Biochemist: The target is a DUF3077 domain-containing protein from Enterobacterales, possibly just one domain.

Its sequence: MTEMNQTPTDSSISIFRNLIADLQFCKLSDIQLCDLSAVAQESAEGLCHGLLYLAESLENGEQSSTSSRVQIIAWLKASAHVLPALLELSEQANNHLLQMHEEHVYPS

The starting minibinder, 91 residues long: SRLRRALERIYRRIMALKERRLAEIAAAGSASEEDEEEVHAVKKIANLLRVNLEANAEPEWTMGVLKRLVGQYRDSDSPVLQRIIAMVMAQ

Predicted complex (target, then binder):
Amino acid sequence: MTEMNQTPTDSSISIFRNLIADLQFCKLSDIQLCDLSAVAQESAEGLCHGLLYLAESLENGEQSSTSSRVQIIAWLKASAHVLPALLELSEQANNHLLQMHEEHVYPS
Amino acid sequence: SRLRRALERIYRRIMALKERRLAEIAAAGSASEEDEEEVHAVKKIANLLRVNLEANAEPEWTMGVLKRLVGQYRDSDSPVLQRIIAMVMAQ
Repeated sequence: MTEMNQTPTDSSISIFRNLIADLQFCKLSDIQLCDLSAVAQESAEGLCHGLLYLAESLENGEQSSTSSRVQIIAWLKASAHVLPALLELSEQANNHLLQMHEEHVYPS
Repeated sequence: SRLRRALERIYRRIMALKERRLAEIAAAGSASEEDEEEVHAVKKIANLLRVNLEANAEPEWTMGVLKRLVGQYRDSDSPVLQRIIAMVMAQ
């Protein structure tokens, strides 16, 4: 019952994306939007590199710790939720940056 | 269109510098905090150019924002950033 905003799927990714869509990008300068976009892209790239490293480690086969397995699973779940949101954040920042350009399309 | 072609040349040169710097850091086996800040700045500058060039943004506006962005690194000790600043300001 705690839903303040109804979503048909209630997926964590959908909820996070809705929160990103509500960010007040219009209050950010062109340089801040550029920074936000770059950080979001760098963060997503870093997570992808971490996923590849983890996959290589698992493929090479040595893990026995229950604690380590729990941490790996938690990290995989977090990455699956955060990666799409970072890409959405980058796209929204870029869209707002371009919006500012269109408002300047006719300077003489 | 002359200014747009200049921005395209700047973008290609910045991308080449970025790739070279990333390869040097990878060959060194680690990145210092200064290396990470340098790479972040270069990626931010490249992202500005990429977004505006792909959208056919007005070249004068793009150059104005670009000059303000690189100006933030005016006091940087990074040779890569100083080369980028010089390249942008020469336009």

What is the site like?

Structural biologist: It is a helical surface mixing acidic residues (Asp30, Asp35, Glu42), nonpolar ones (Ile31, Cys34, Ala38, Leu97, Leu98) and histidines (His101, His104). Every structure and outcome here is computed, not measured. Each mutant is compared with the best design so far, the parent.

Biochemist: How do histidine in place of Val65 and methionine in place of Leu69, in the binder's third helix, look for binding?

Structural biologist: The starting design has no reliable placement on the target, so none of its residues has known partners. The outlook is poor; predicted binding deteriorates, and the placement stays uncertain.

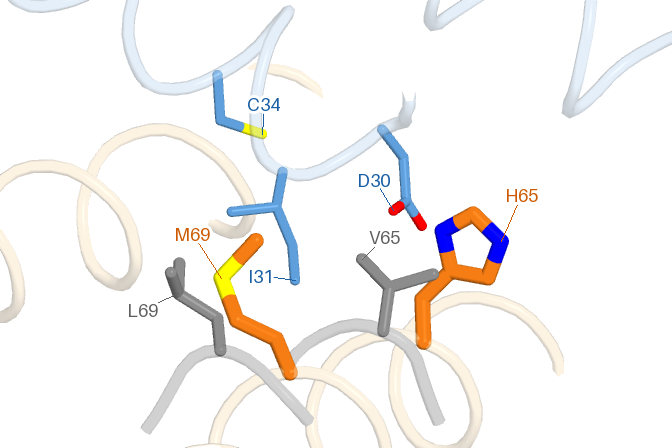
Histidine in place of Val65 and methionine in place of Leu69 (old side chains gray, new orange), with target Asp30, Ile31 and Cys34 (blue). The close-ups each come from a single predicted structure, whose polar contacts are dashed; a bond that most other predictions lack is treated as absent in the text.

Biochemist: Would serine in place of His40 and glycine in place of Lys44, in helix 2, bind better or worse?

Structural biologist: Worse than the parent, as modelled, and still without a settled position. Glycine might loosen the helix.

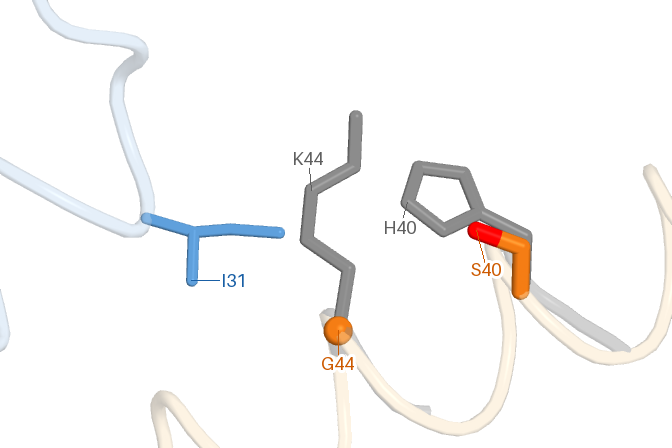
Swaps at 40 and 44 with target Ile31, the old binder overlaid on the new pose.

Biochemist: Where does a mutant land with leucine in place of Lys43, aspartate in place of Asn56 and tyrosine in place of Arg68?

Structural biologist: Below the parent in predicted binding. The swaps span helix 2, the following loop and helix 3, but no dependable contacts explain it.

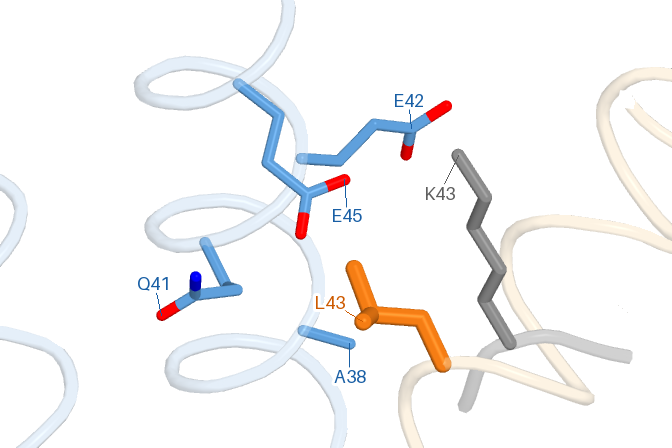
Leucine in place of Lys43, with target Ala38, Gln41, Glu42 and Glu45.

Biochemist: How about glutamine in place of the loop's Ala57, with alanine in place of Val65?

Structural biologist: Poor; computed binding declines, with no clear interface to interpret.

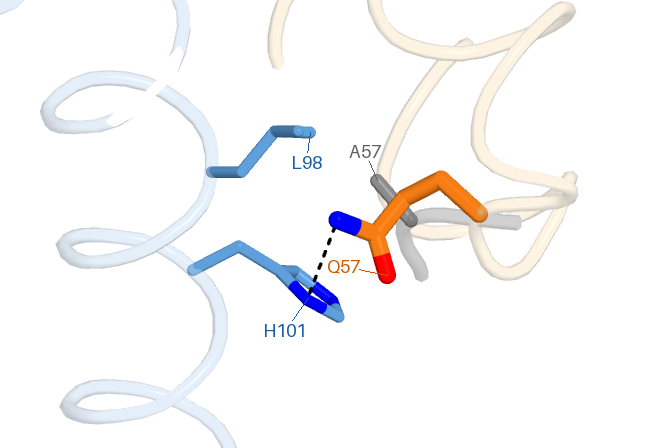
Glutamine in place of Ala57, with target Leu98 and His101.

Biochemist: Better or worse with alanine in place of Lys43 and glutamate in place of Val65?

Structural biologist: Worse, by prediction. Extra negative charge might suit an acidic site badly, though the docking remains unresolved.

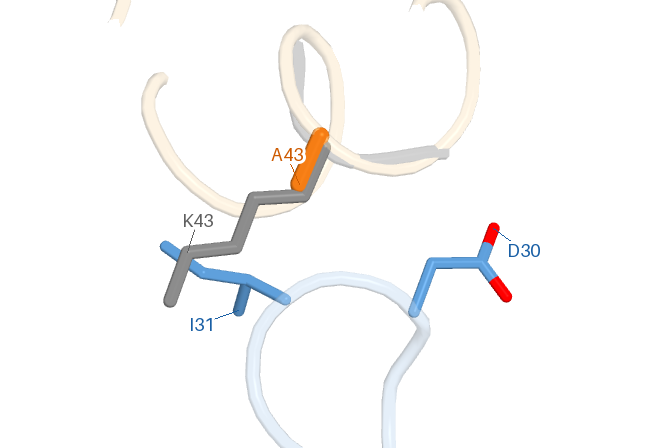
Alanine in place of Lys43, with target Asp30 and Ile31, the old binder overlaid on the new pose.

Biochemist: Where do histidine in place of Arg50, in helix 2, and tryptophan in place of Leu69 leave us?

Structural biologist: Below the parent in modelled binding. The geometry is too uncertain to say why.

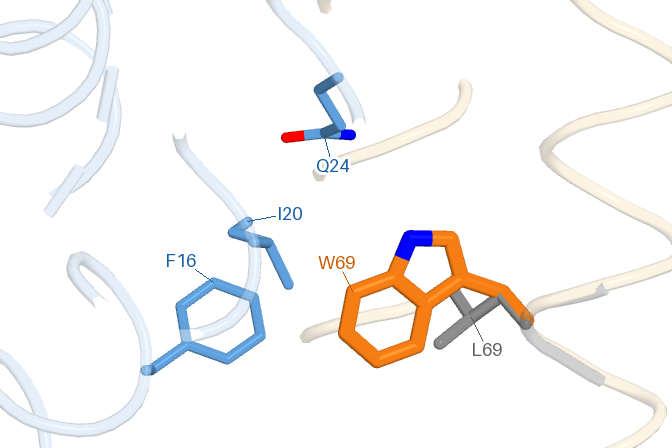
Tryptophan in place of Leu69, with target Phe16, Ile20 and Gln24, the old binder overlaid on the new pose.

Biochemist: How do histidine in place of Lys43 and serine in place of helix 3's Gln72 look?

Structural biologist: Poor; binding is expected to weaken, again without a trustworthy arrangement.

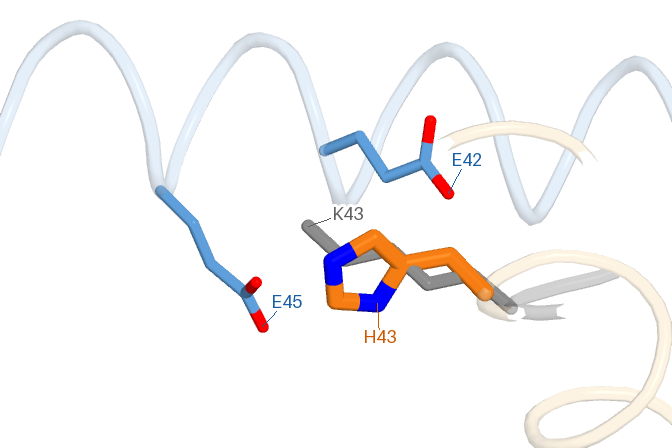
Histidine in place of Lys43, with target Glu42 and Glu45.

Biochemist: Would serine in place of His40, arginine in place of helix 2's Val51 and isoleucine in place of Leu69 help or hurt?

Structural biologist: They hurt predicted binding, and no firm contacts point to a culprit.

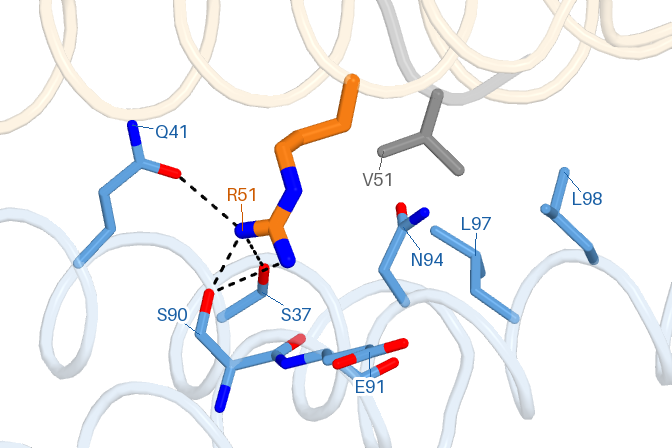
Arginine in place of Val51, with target Ser37, Asn94, Leu97 and Leu98.

Biochemist: Where does proline in place of Ala55, with glutamate in place of Arg68, land?

Structural biologist: Below the parent, as computed, with its position undetermined. Proline could disturb the end of helix 2. The starting design remains the parent.

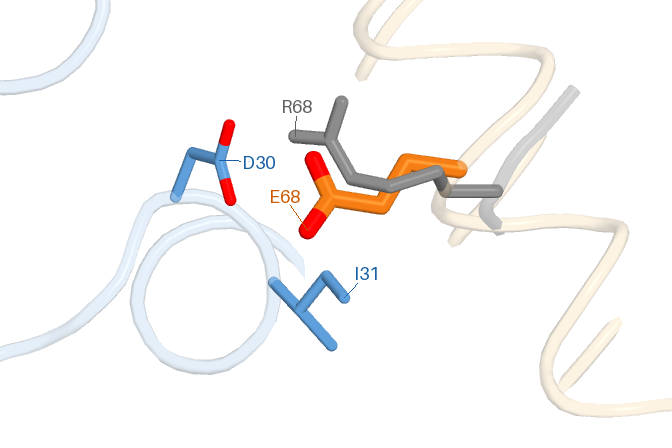
Glutamate in place of Arg68, with target Asp30 and Ile31.

Biochemist: How do threonine in place of the loop's Glu58 and leucine in place of Val65 look?

Structural biologist: Very promising: predicted binding improves greatly, and this becomes the parent. The binder now settles onto the target. Thr58 makes a backbone hydrogen bond to target His101, while Leu65 rests against target Asp30, Cys34 and Leu97. Leucine reaches farther than valine and favors helices, and losing glutamate may ease charge repulsion. Either swap, or both, could be responsible.

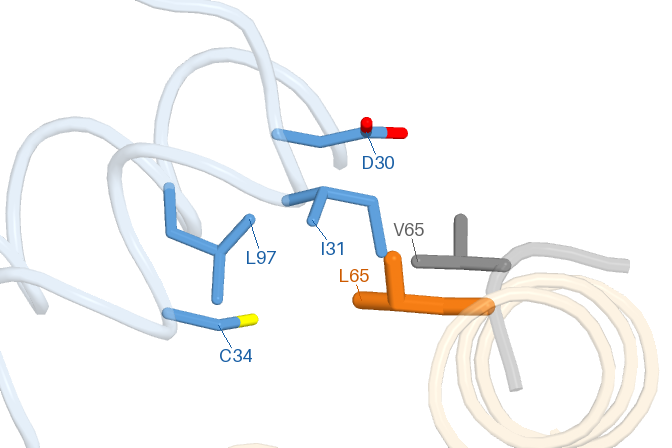
Leucine in place of Val65, with target Asp30, Ile31, Cys34 and Leu97.

Biochemist: Would phenylalanine in place of Leu48 and arginine in place of Gln72 bind better or worse?

Structural biologist: Leu48, in helix 2, sits against target Cys34, and Gln72 grazes target Ile31. The prediction is neither; about the same, so the parent stays. Phe48 adds target Leu97, and Arg72 meets target Ile31 and forms a salt bridge with Asp35. Meanwhile, binder Leu65 loses target Leu97, and binder Trp61 trades target Met100 for Leu97, so gains and losses may cancel.

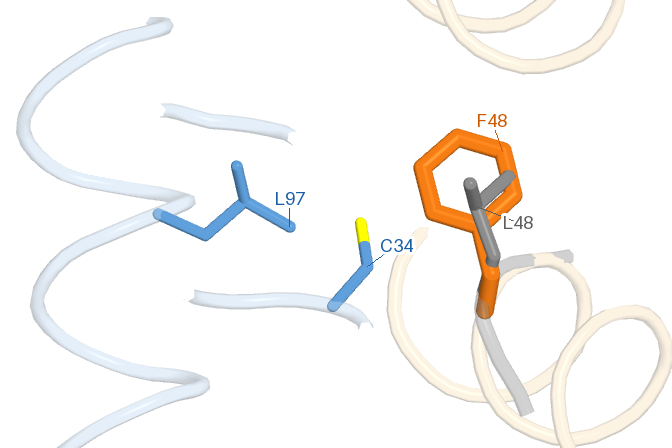
Phenylalanine in place of Leu48, with target Cys34 and Leu97.

Biochemist: Where do histidine in place of Ala57, valine in place of Trp61 and histidine in place of Arg68 put the binder?

Structural biologist: Ala57 touches target His101; Trp61, in helix 3, covers target Met100, His101 and His104; Arg68 pairs with target Asp30. The mutant falls far below the parent in predicted binding and loses its defined placement. Removing both a broad ring and a salt bridge probably costs too much, though the three swaps can't be separated.

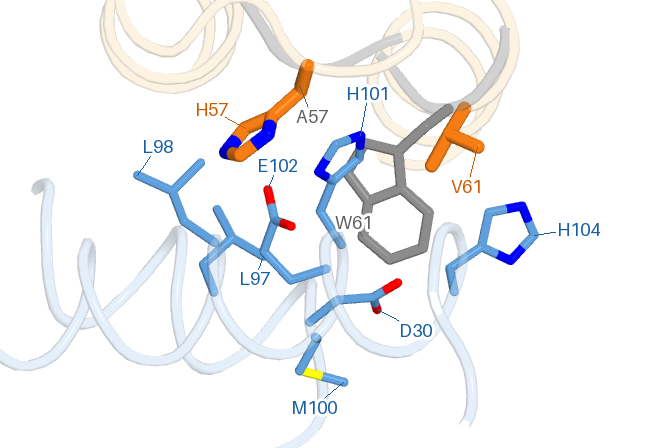
Swaps at 57 and 61, overlaid on the earlier design's pose, with target Met100, His101 and His104.

Biochemist: How does serine in place of His40 look alongside arginine in place of Gln72?

Structural biologist: His40 lies against target Glu42 and hydrogen-bonds to it; Gln72 only brushes target Ile31. Promising: modelled binding improves, and both swaps carry forward. Ser40 keeps the hydrogen bond with less bulk, and Arg72 forms a salt bridge with target Asp35. Packing shifts elsewhere, with binder Arg68 gaining target Ile31 and binder Leu69 losing it. The charge pair plausibly helps, but it brought no net gain alongside Phe48, so context seems to matter.

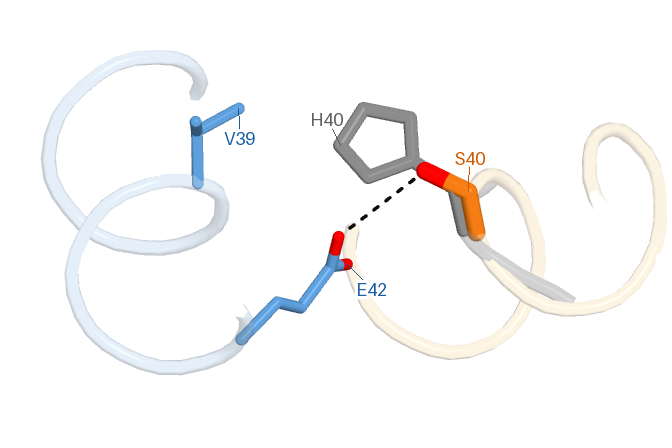
Serine in place of His40, with target Val39 and Glu42.

Biochemist: Better or worse with arginine in place of Lys43, serine in place of Ala57 and tryptophan in place of Leu65?

Structural biologist: Lys43 leans on target Glu42, Ala57 on target His101, and Leu65 on target Asp30 and Leu97. Predicted binding is far worse than the parent's, and no convincing placement survives. Tryptophan may be too large there, although either companion swap could contribute.

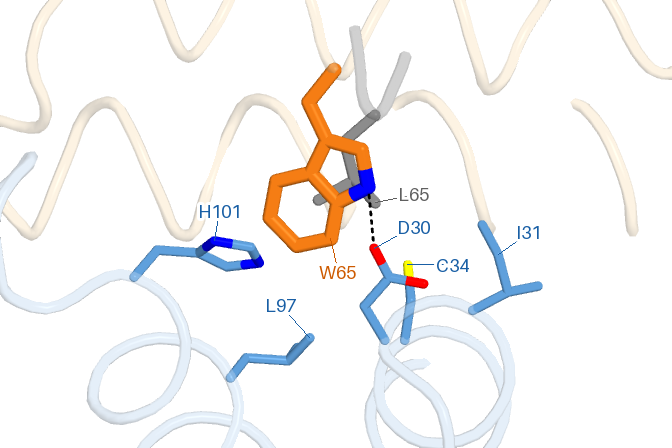
Tryptophan in place of Leu65, with target Asp30, Ile31, Cys34, Leu97 and His101.

Biochemist: Where do we land with alanine in place of Glu34, phenylalanine in place of Leu48 and threonine in place of Asn52, all in binder helix 2?

Structural biologist: Glu34 has no lasting partner, Leu48 contacts target Cys34, and Asn52 skims target Leu97 and Leu98. We land above the parent in computed binding, so all three are kept. Phe48 spans target Cys34 and Leu97, while Ala34 and Thr52 make no persistent contact. Binder Trp61 gains target Leu97 and binder Leu69 regains target Ile31, though Ser40's hydrogen bond and binder Lys44's salt bridge to target Asp35 disappear.

Better nonpolar packing may outweigh those losses. Since the earlier Phe48 mutant only matched its parent, the ring may need help, perhaps room from Thr52 or the removal of Glu34's charge.

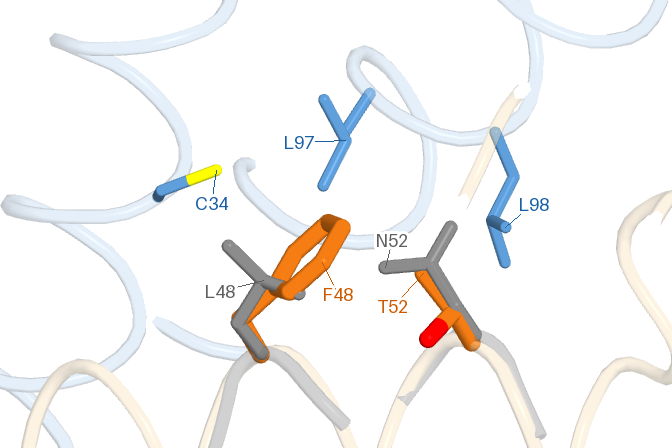
Phenylalanine in place of Leu48 and threonine in place of Asn52, with target Cys34, Leu97 and Leu98.

Biochemist: How do arginine in place of Ala57 and phenylalanine in place of Leu65 look?

Structural biologist: Ala57 meets target His101, and Leu65 now touches target Asp30 and Ile31. Very poor; predicted binding deteriorates sharply. Yet Arg57 adds target Leu98 and a salt bridge to Glu102, and Phe65 adds target Cys34 and Leu97. Their neighbors seem to pay: binder Trp61 loses target His104, and binder Arg68 and Leu69 lose target Ile31. The added bulk may wedge the helices out of a better fit.

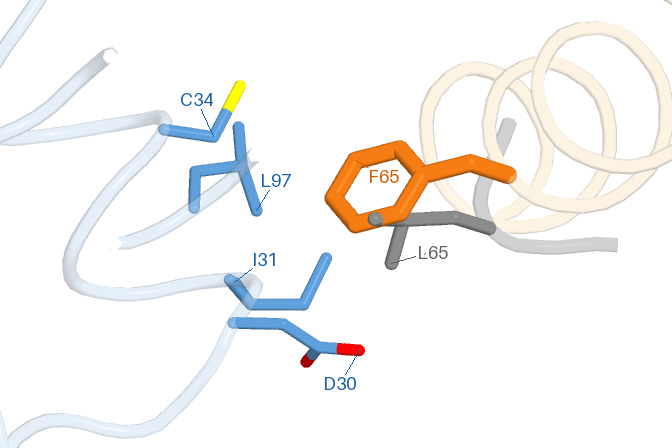
Phenylalanine in place of Leu65, with target Asp30, Ile31, Cys34 and Leu97.

Biochemist: Would aspartate in place of Ser1 and leucine in place of Ala46 bind better or worse?

Structural biologist: Ser1, at the binder's tip, and Ala46, in helix 2, lack stable target contacts. Expected binding is about the same, so the parent stays. The replacements don't engage the target either, which probably explains it.

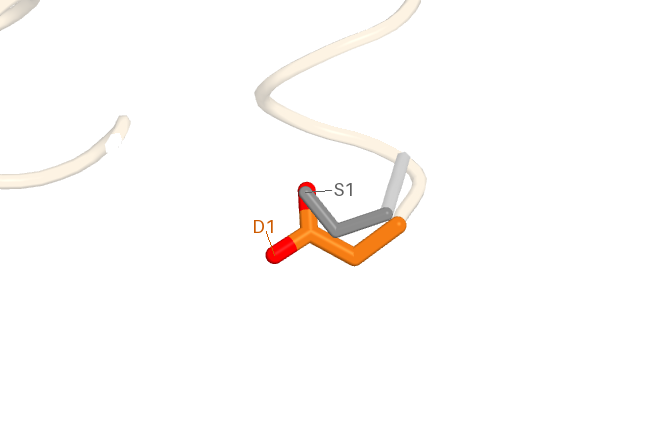
Aspartate in place of Ser1, with no target residue near enough to draw.

Biochemist: Which design is best overall?

Structural biologist: The one carrying Ala34, Ser40, Phe48, Thr52, Thr58, Leu65 and Arg72. It has a confidently modelled interface and is predicted to bind far better than the start.

Its sequence: SRLRRALERIYRRIMALKERRLAEIAAAGSASEADEEEVSAVKKIANFLRVTLEANATPEWTMGLLKRLVGRYRDSDSPVLQRIIAMVMAQ

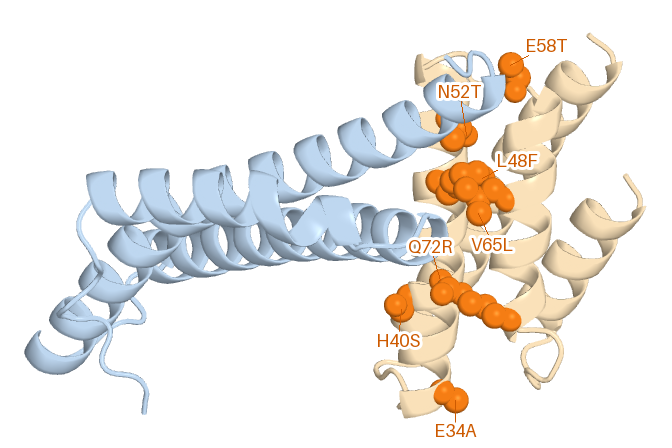
The final complex, target pale blue and binder pale orange, with side chains changed from the start as orange spheres.

Biochemist: So what does this target want from a binder?

Structural biologist: The predictions favor a nonpolar center: aromatic Phe48 on target Cys34 and Leu97, broad Trp61 across target Leu97, His101 and His104, and leucines at 65 and 69 on target Ile31. Beside it, they favor arginines at 68 and 72, pairing with target Asp30 and Asp35. In the loop, small Ala57 and Thr58 sit against target His101. Helix 2 adds a hydrogen bond from Asn47 to target Ser37, with Lys43 and Lys44 lying along target Glu42 and Asp35.

They disfavor mutants that enlarge Ala57, put an aromatic ring at 65, or give up Trp61 and Arg68 together. Every swap came with others, so these preferences are inferred from combinations.